Editing an Antibody Fv Against the Nitrogen Fixation Protein NifU

The target, the nitrogen fixation protein NifU (possibly one domain of it), has this sequence: MDMYAETILEHYRHPHNHGKLAGNVEHRESNPLCGDVITIYLMIENNKVKDVKFVGKGCAISQAATSLLTDEIKGKSLDEIKNLDKQFALELLGVEISAARMKCALLGIKALKLTVYDYLTRQDKTLKEKEFEVEDA

The starting binder, an antibody Fv made of a heavy-chain domain (VH) and a light-chain domain (VL), has this sequence: VH: QVQLQQSGAEVMKPGASVKISCKGTGYDGDNYKIEWVKQRPGHGLERIGEIKIKDGKTNYNEKFRGKATFTADKSSKTAYMQLSSLTSEDSAVYYCARLHLVKYALAYWGQGTSVTVSS VL: DVLMTQTPLSLPVSLGDQASISCRSSQSLLSDNGNNYLEWYLQKPGQSPKLLIYKASRRQSGVPDRFSGSGSGTDFTLKISRVEAEDLGVYYCFQTGSTQYTFGGGTKLEIK

Co-folded model of the target and the binder:
């Protein structure tokens, strides 16, 4: 069995950082094409992610990708998260993702970046949502 | 899967320059870095520096500043390293390696390019 | 630059022995996110280096579980629980926790 496929299945069955968090920002995203839903909860302190949790429903790819993502973003600055992209998310999964599944694979990183956008617009209303877009998301 | 294919062995005279290529296949996108590594016969691994494929930005080990010059062609996913003013100290195997964005480690290595500088 | 010091320089073993290799860094490799940016590579004769361990303790896919990495901050260890013939070669630690990545000097694992 491919070690990446085993990792995806483990994160789907036993997601890391799963649940709600009494943080200072949250954001919900859905993908009507695959029916997946993800909500990201962040505790942001000093422009860094101190803690993260998520809840969601959907296919193994979207849920596992979000679980893997939450393990990697603790301690990252908000600027680092703003600069995460499609390639980061695909390397996180470690398997090839078809065009039909791409939006499911990218839902978690989209939700994360929009959560950071929501937080930052409290302080800078000139920020544009397009600066936080993920290609093909 | 991800593969890095390097150009073939080179035999060079002192004072010449040589350009080594490292072509990536098996992945999409251009948001990654290529590391260059030197290994003299009987010696350990020594990092030369890196180039970001997307924007061509470089980070050199200061020891190799002026010796090595990195360029890249993102459309062909090829990184290049030029070594100038060759001496016998430049005789080595040179590797390229790609940093995995999540693991943050050199998960993918080229096969190595032998450069021999003979008088 | 972060200095990486490996010990021992040479480690003779019999097949089936346990092996232990040390790597020390001149600066902490522990990031705010709790990861230690320290890797282990094996280079067999005539081959390119191969990633074994990343983030101090995580095995790369395809690496047998007899390999384990441990440590934090400045002190790191690679252990091989039962050395096999395919494990022989030179082991390098490598840090990616600073802006200038650096290798250790290497440890040659060889037959007694």

NifU is a scaffold protein on which iron-sulfur clusters are assembled. The structures here are models, and every verdict on binding is likewise computed, resting on how a structure prediction model judged the interface; nothing was measured. Residues are numbered sequentially along each chain.

The site is mostly helical and rich in acid. Target residues E72, E80, Q87, F88, L90, E91 and L92 lie in helices, D85, V95, E96 and E135 in loops, and K48 in a strand. In the starting model, VH covered the stretch from D85 to L92. In CDR-H1, the side chain of N31 hydrogen-bonded to D85 and its backbone to Q87. In CDR-H3, R98 formed a salt bridge with E91, H100 and L101 packed against the same glutamate, and V102 sat among E72, F88, E91 and L92. VL worked at the edge, where D32 paired with K48, K55 and R58 with E72, and S61 touched M3.

The first round made one edit in VL, S to D at position 61 in CDR-L2. It brought a predicted loss, so the starting design remained the best design so far. S61 had rested against the target's M3, and the model gave no dependable placement for D61. A likely reason is that a charged side chain is a poor neighbor for the greasy methionine.

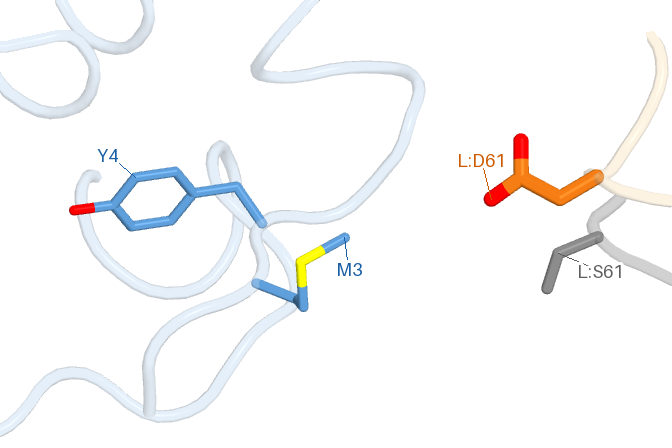
VL S61D near target residues M3 and Y4, with the old side chain in gray, the new one in orange and the target's residues in blue. Only one of the repeated predictions is pictured each time, with dashes for its possible hydrogen bonds; the discussion ignores those that don't recur across predictions.

The second round combined three edits: N to F at position 31 and L to I at position 101 in VH, and N to E at position 35 in VL. The trio was predicted to bind far worse and was dropped. N31 had bonded to D85 and Q87, and L101 had packed on Q87, F88 and E91 while its backbone bonded to E91; VL N35 had no steady contact with the target. None of the three new residues was placed reliably. Phenylalanine cannot replace asparagine's polar bond to D85, but the round does not show which edit did the harm.

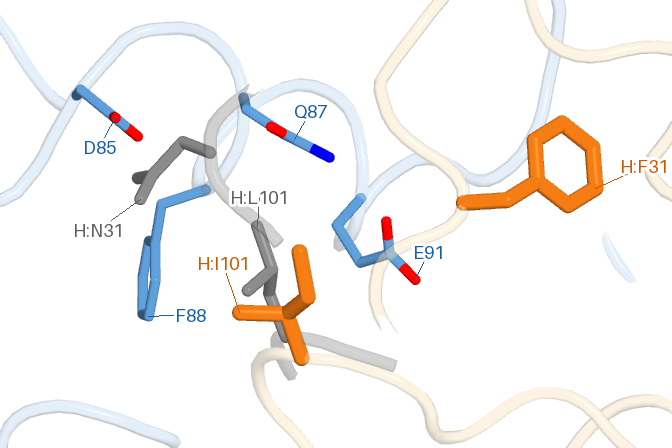
VH L101I and N31F near target residues D85, Q87, F88 and E91.

The third round changed VH position 31 alone, from N to I. The result was a large predicted loss, and N31 stayed. This edit isolates the position: losing asparagine here was enough to spoil the modelled interface. Isoleucine has no polar group to offer the acidic D85, which probably explains much of the damage, although its own pose was too uncertain to read.

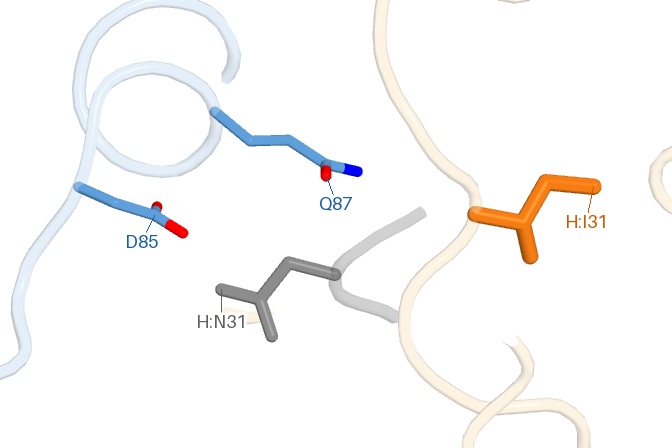
VH N31I near target residues D85 and Q87, with the variant laid onto the earlier design's pose.

In the fourth round the edit was R to N at position 98 of VH, in CDR-H3. Predicted binding became far worse, and the best design so far was again unchanged. R98 had formed a salt bridge with the target's E91. Asparagine is shorter and carries no charge, so it could not restore that pairing, and the model found no trustworthy position for it.

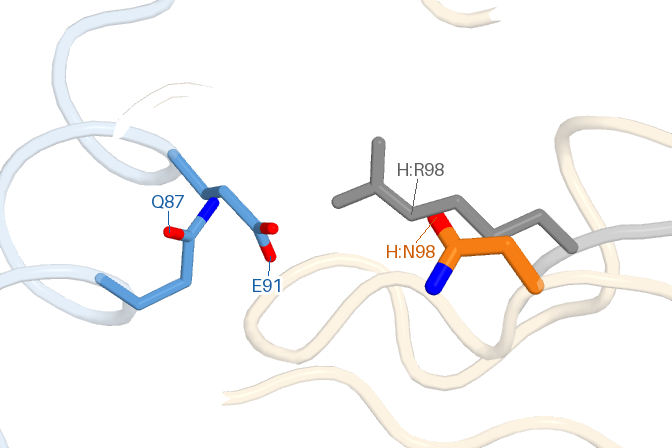
VH R98N near target residues Q87 and E91.

The fifth round tested V to M at position 102 of VH. It too was predicted to bind far worse, and V102 was kept. The valine had nestled among E72, F88, E91 and L92 of the target. Methionine is also hydrophobic, so greasiness alone does not account for the result; its longer, more flexible chain may simply have suited the space less well. With no confident placement for M102, that remains a guess.

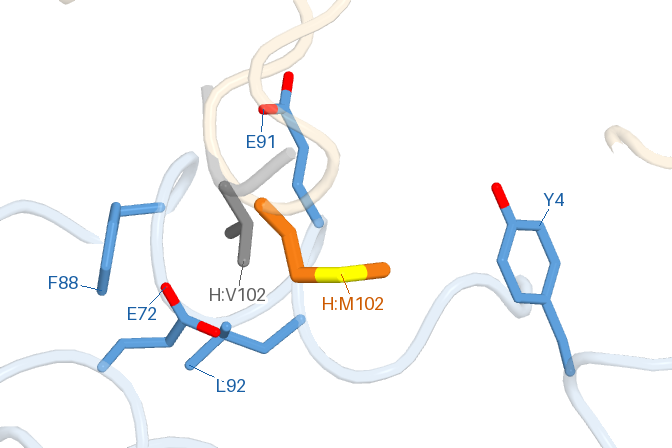
VH V102M near target residues Y4, E72, F88, E91 and L92.

The sixth round joined G to N at position 29 and L to G at position 101, both in VH, with S to A at position 61 in VL. Together they gave a large predicted loss and were not carried forward. Before the edits, G29 had only grazed Q87, L101 had packed on Q87, F88 and E91, and VL S61 had touched M3. Glycine at 101 removes the whole side chain and with it that packing, a plausible contributor, but the three edits were never separated and none of the new residues was placed clearly.

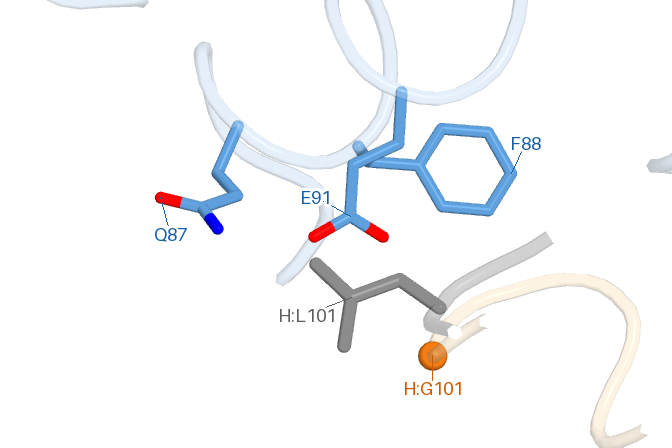
VH L101G near target residues Q87, F88 and E91.

The seventh round made a single edit in CDR-H1, D to S at position 28 of VH. It brought a large predicted gain and became the best design so far. D28 had made only slight contact with Q87. In the new model, the backbone of S28 hydrogen-bonded to Q87 and its side chain to the backbone of I97. Nearby, the backbone of D30 also bonded to Q87, N31 packed on Q87, and K54 formed a salt bridge with E135. Two contacts disappeared: L101 no longer packed on F88, and VL D32 lost its salt bridge with K48. The likeliest reason for the gain is charge, since the edit removed an acid from a loop facing an acidic surface.

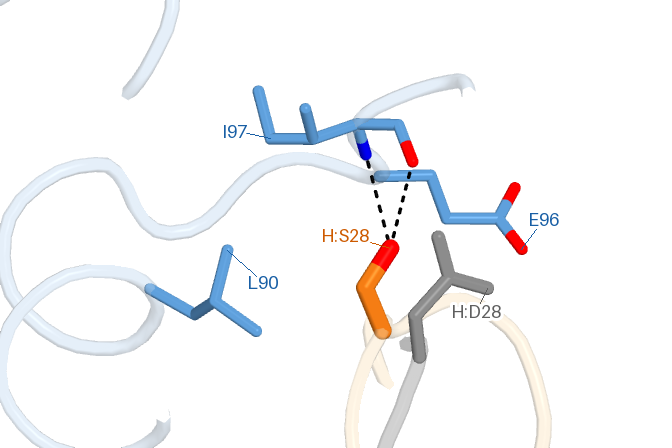
VH D28S near target residues L90, E96 and I97, with the old binder laid onto the new pose.

The eighth round changed H to N at position 100 of VH. It was predicted to bind far worse, so H100 stayed. The histidine's side chain had hydrogen-bonded to the backbone of E91 and packed against that residue. Asparagine is polar too, but smaller and without a ring, so it probably covered E91 less well. Its modelled position was unreliable.

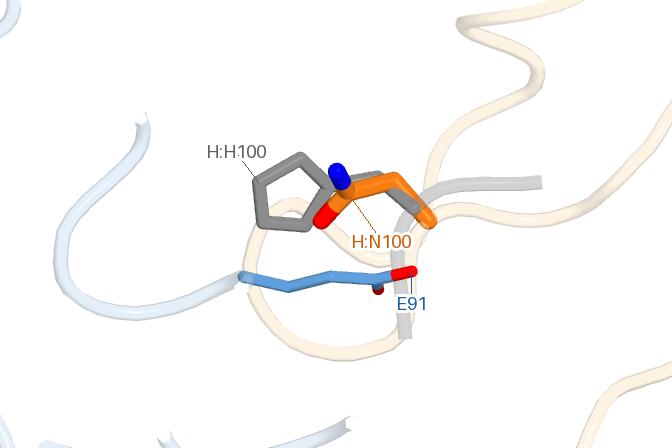
VH H100N near target residue E91.

The ninth round returned to position 101 of VH, this time changing L to V alone. A plain predicted gain made this the best design so far. V101 kept the backbone hydrogen bond to E91 and the packing on Q87 and E91, and it regained contact with F88, while Y108 of VH lost a hydrogen bond to the target's Y4. The smaller side chain may have let the loop sit more comfortably against the helix.

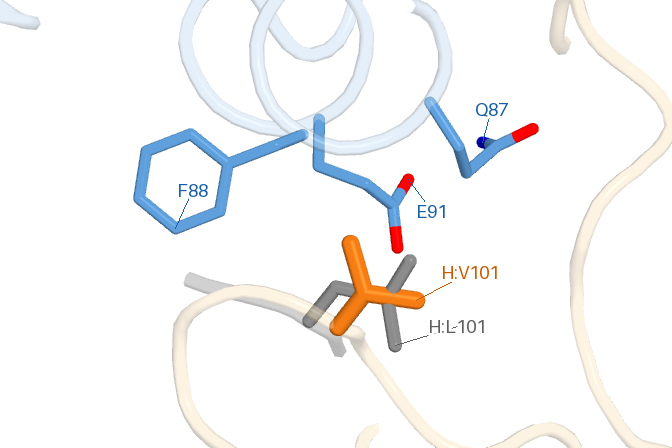
VH L101V near target residues Q87, F88 and E91.

The tenth round moved to VL, with R to K at position 58. Predicted binding was essentially unchanged, and the edit was not kept. In the best design so far, R58 only brushed E72, and K58 made no steady contact at all. Elsewhere, VH Y108 recovered its bond to Y4 while V101 lost its packing on F88. Both side chains are positively charged, which fits the neutral result.

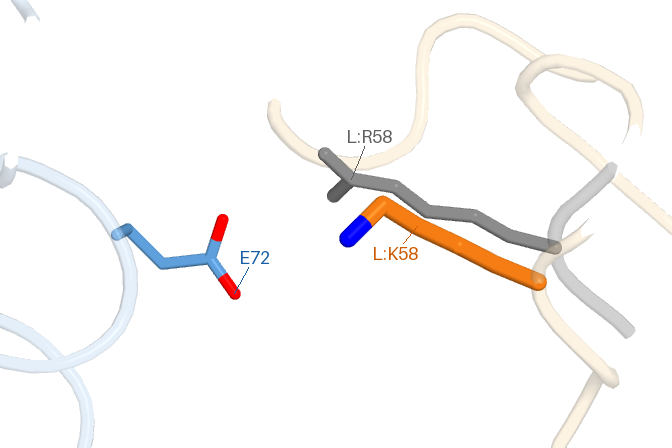
VL R58K near target residue E72.

The eleventh round made three edits in VH: Y to A at position 27, I to L at position 53 and V to A at position 101. The set was predicted to bind better, and all three were carried forward. Position 27 only skimmed E96 before and after, and position 53 had no steady contact either way. A101 gave up its packing on Q87 and F88 but kept its backbone bond to E91 and its packing there. Around it, S28 now packed on L90, H100 hydrogen-bonded to the side chain of E91, and VL K55 formed a salt bridge with E72. Less bulk in the loops may have allowed this closer fit, but the credit cannot be divided among the edits.

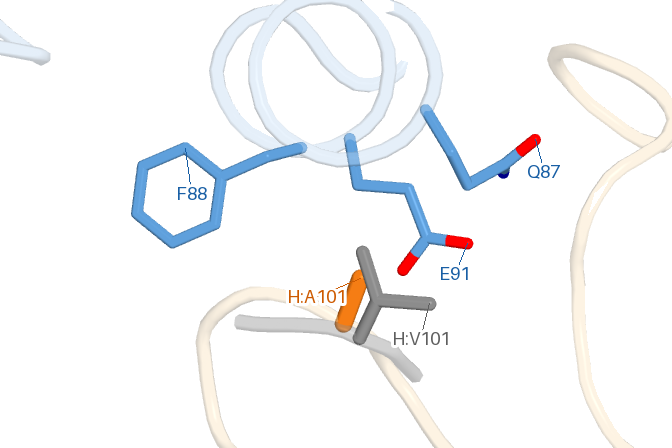
VH V101A near target residues Q87, F88 and E91.

The twelfth round replaced G with L at position 29 of VH. A large predicted loss followed, and the glycine was retained. L29 did gain packing on Q87, L90 and E91, and the backbones of A27 and S28 bonded to E96. In exchange, the backbones of S28 and D30 lost their bonds to Q87, and S28 no longer packed on L90. The bulky side chain probably pushed CDR-H1 out of its favorable position, so more packing did not mean a better interface.

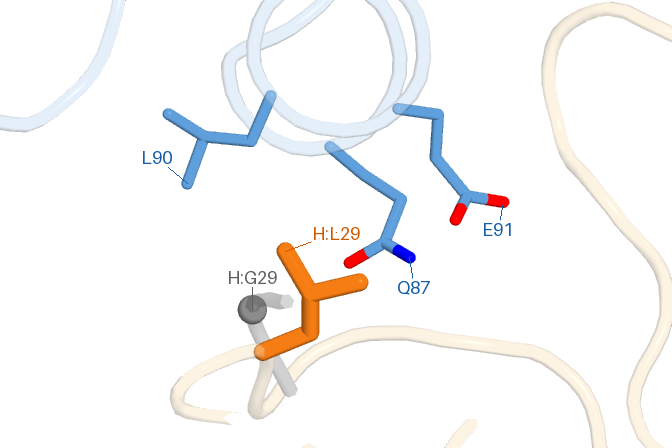
VH G29L near target residues Q87, L90 and E91.

The thirteenth round edited VL position 32 in CDR-L1 from D to I. It was predicted to bind far worse and was rejected. D32 had been hydrogen-bonding to K48 through its backbone, a bond that does not depend directly on the side chain, so the contacts alone do not explain so large a loss. Replacing an acid near a lysine with a greasy residue is a reasonable suspect. I32 itself was not placed with confidence.

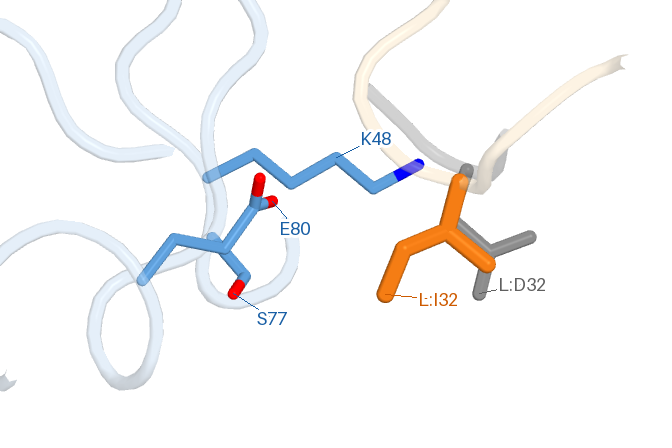
VL D32I near target residues K48, S77 and E80, with the variant laid onto the earlier design's pose.

The fourteenth round changed K to T at position 55 of VL. It gave a plain predicted loss, and K55 was kept. The lysine's salt bridge with E72 vanished, and T55 made no steady contact in its place. A101 of VH gained some packing on Q87, which evidently did not compensate. Threonine is uncharged and shorter, so the lost charge pairing is the simplest explanation.

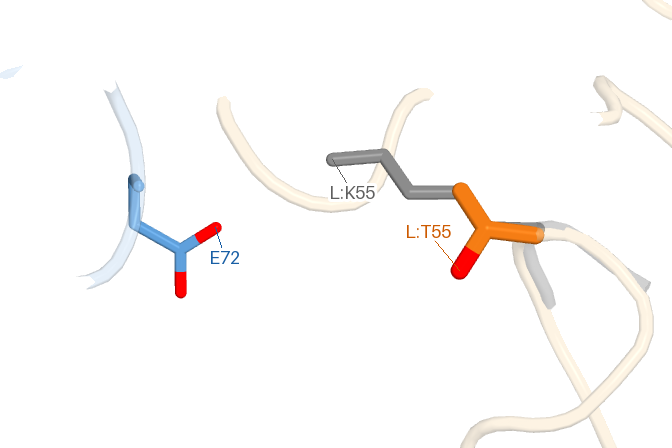
VL K55T near target residue E72.

The best design overall was therefore the one from the eleventh round, carrying Y27A, D28S, I53L and L101A in VH and an unchanged VL. It is predicted to bind far better than the starting design, and its sequence is: VH: QVQLQQSGAEVMKPGASVKISCKGTGASGDNYKIEWVKQRPGHGLERIGEIKLKDGKTNYNEKFRGKATFTADKSSKTAYMQLSSLTSEDSAVYYCARLHAVKYALAYWGQGTSVTVSS VL: DVLMTQTPLSLPVSLGDQASISCRSSQSLLSDNGNNYLEWYLQKPGQSPKLLIYKASRRQSGVPDRFSGSGSGTDFTLKISRVEAEDLGVYYCFQTGSTQYTFGGGTKLEIK

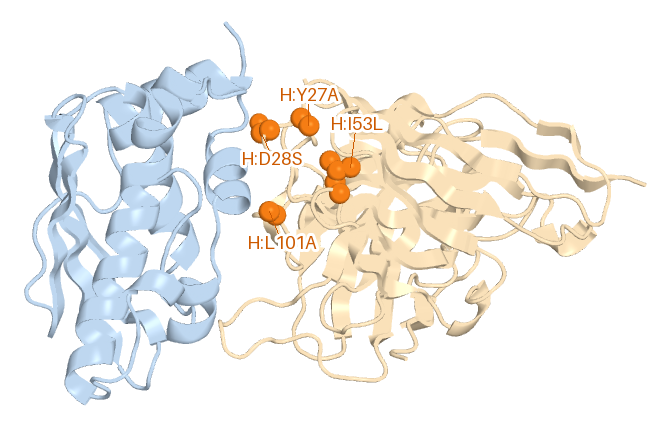
The whole final complex, with the target in pale blue, the binder in pale orange and the side chains that differ from the start as orange spheres.

What this target wants, as far as the predictions go, is a binder that answers its acidic helical surface with positive charge, polar groups and compact loops. In CDR-H1, they favor asparagine at VH 31, next to D85 and Q87, and a small polar serine rather than an acid at 28. Glycine suits 29, where leucine was costly. In CDR-H3, they favor arginine at 98 to pair with E91, histidine at 100 to cover it, and valine at 102 among E72, F88, E91 and L92. At 101, valine improved on leucine, and alanine did well alongside two other edits; glycine and isoleucine appeared only in losing combinations, so neither is settled.

In VL, the predictions favor lysine at 55 to meet E72, aspartate at 32 near K48, and a positive charge at 58, where arginine and lysine were about equal. The main things to avoid are neutral replacements for the key basic residues, greasy ones for N31 or VL D32, a negative charge at VH 28 or VL 61, and extra bulk in CDR-H1 at position 29.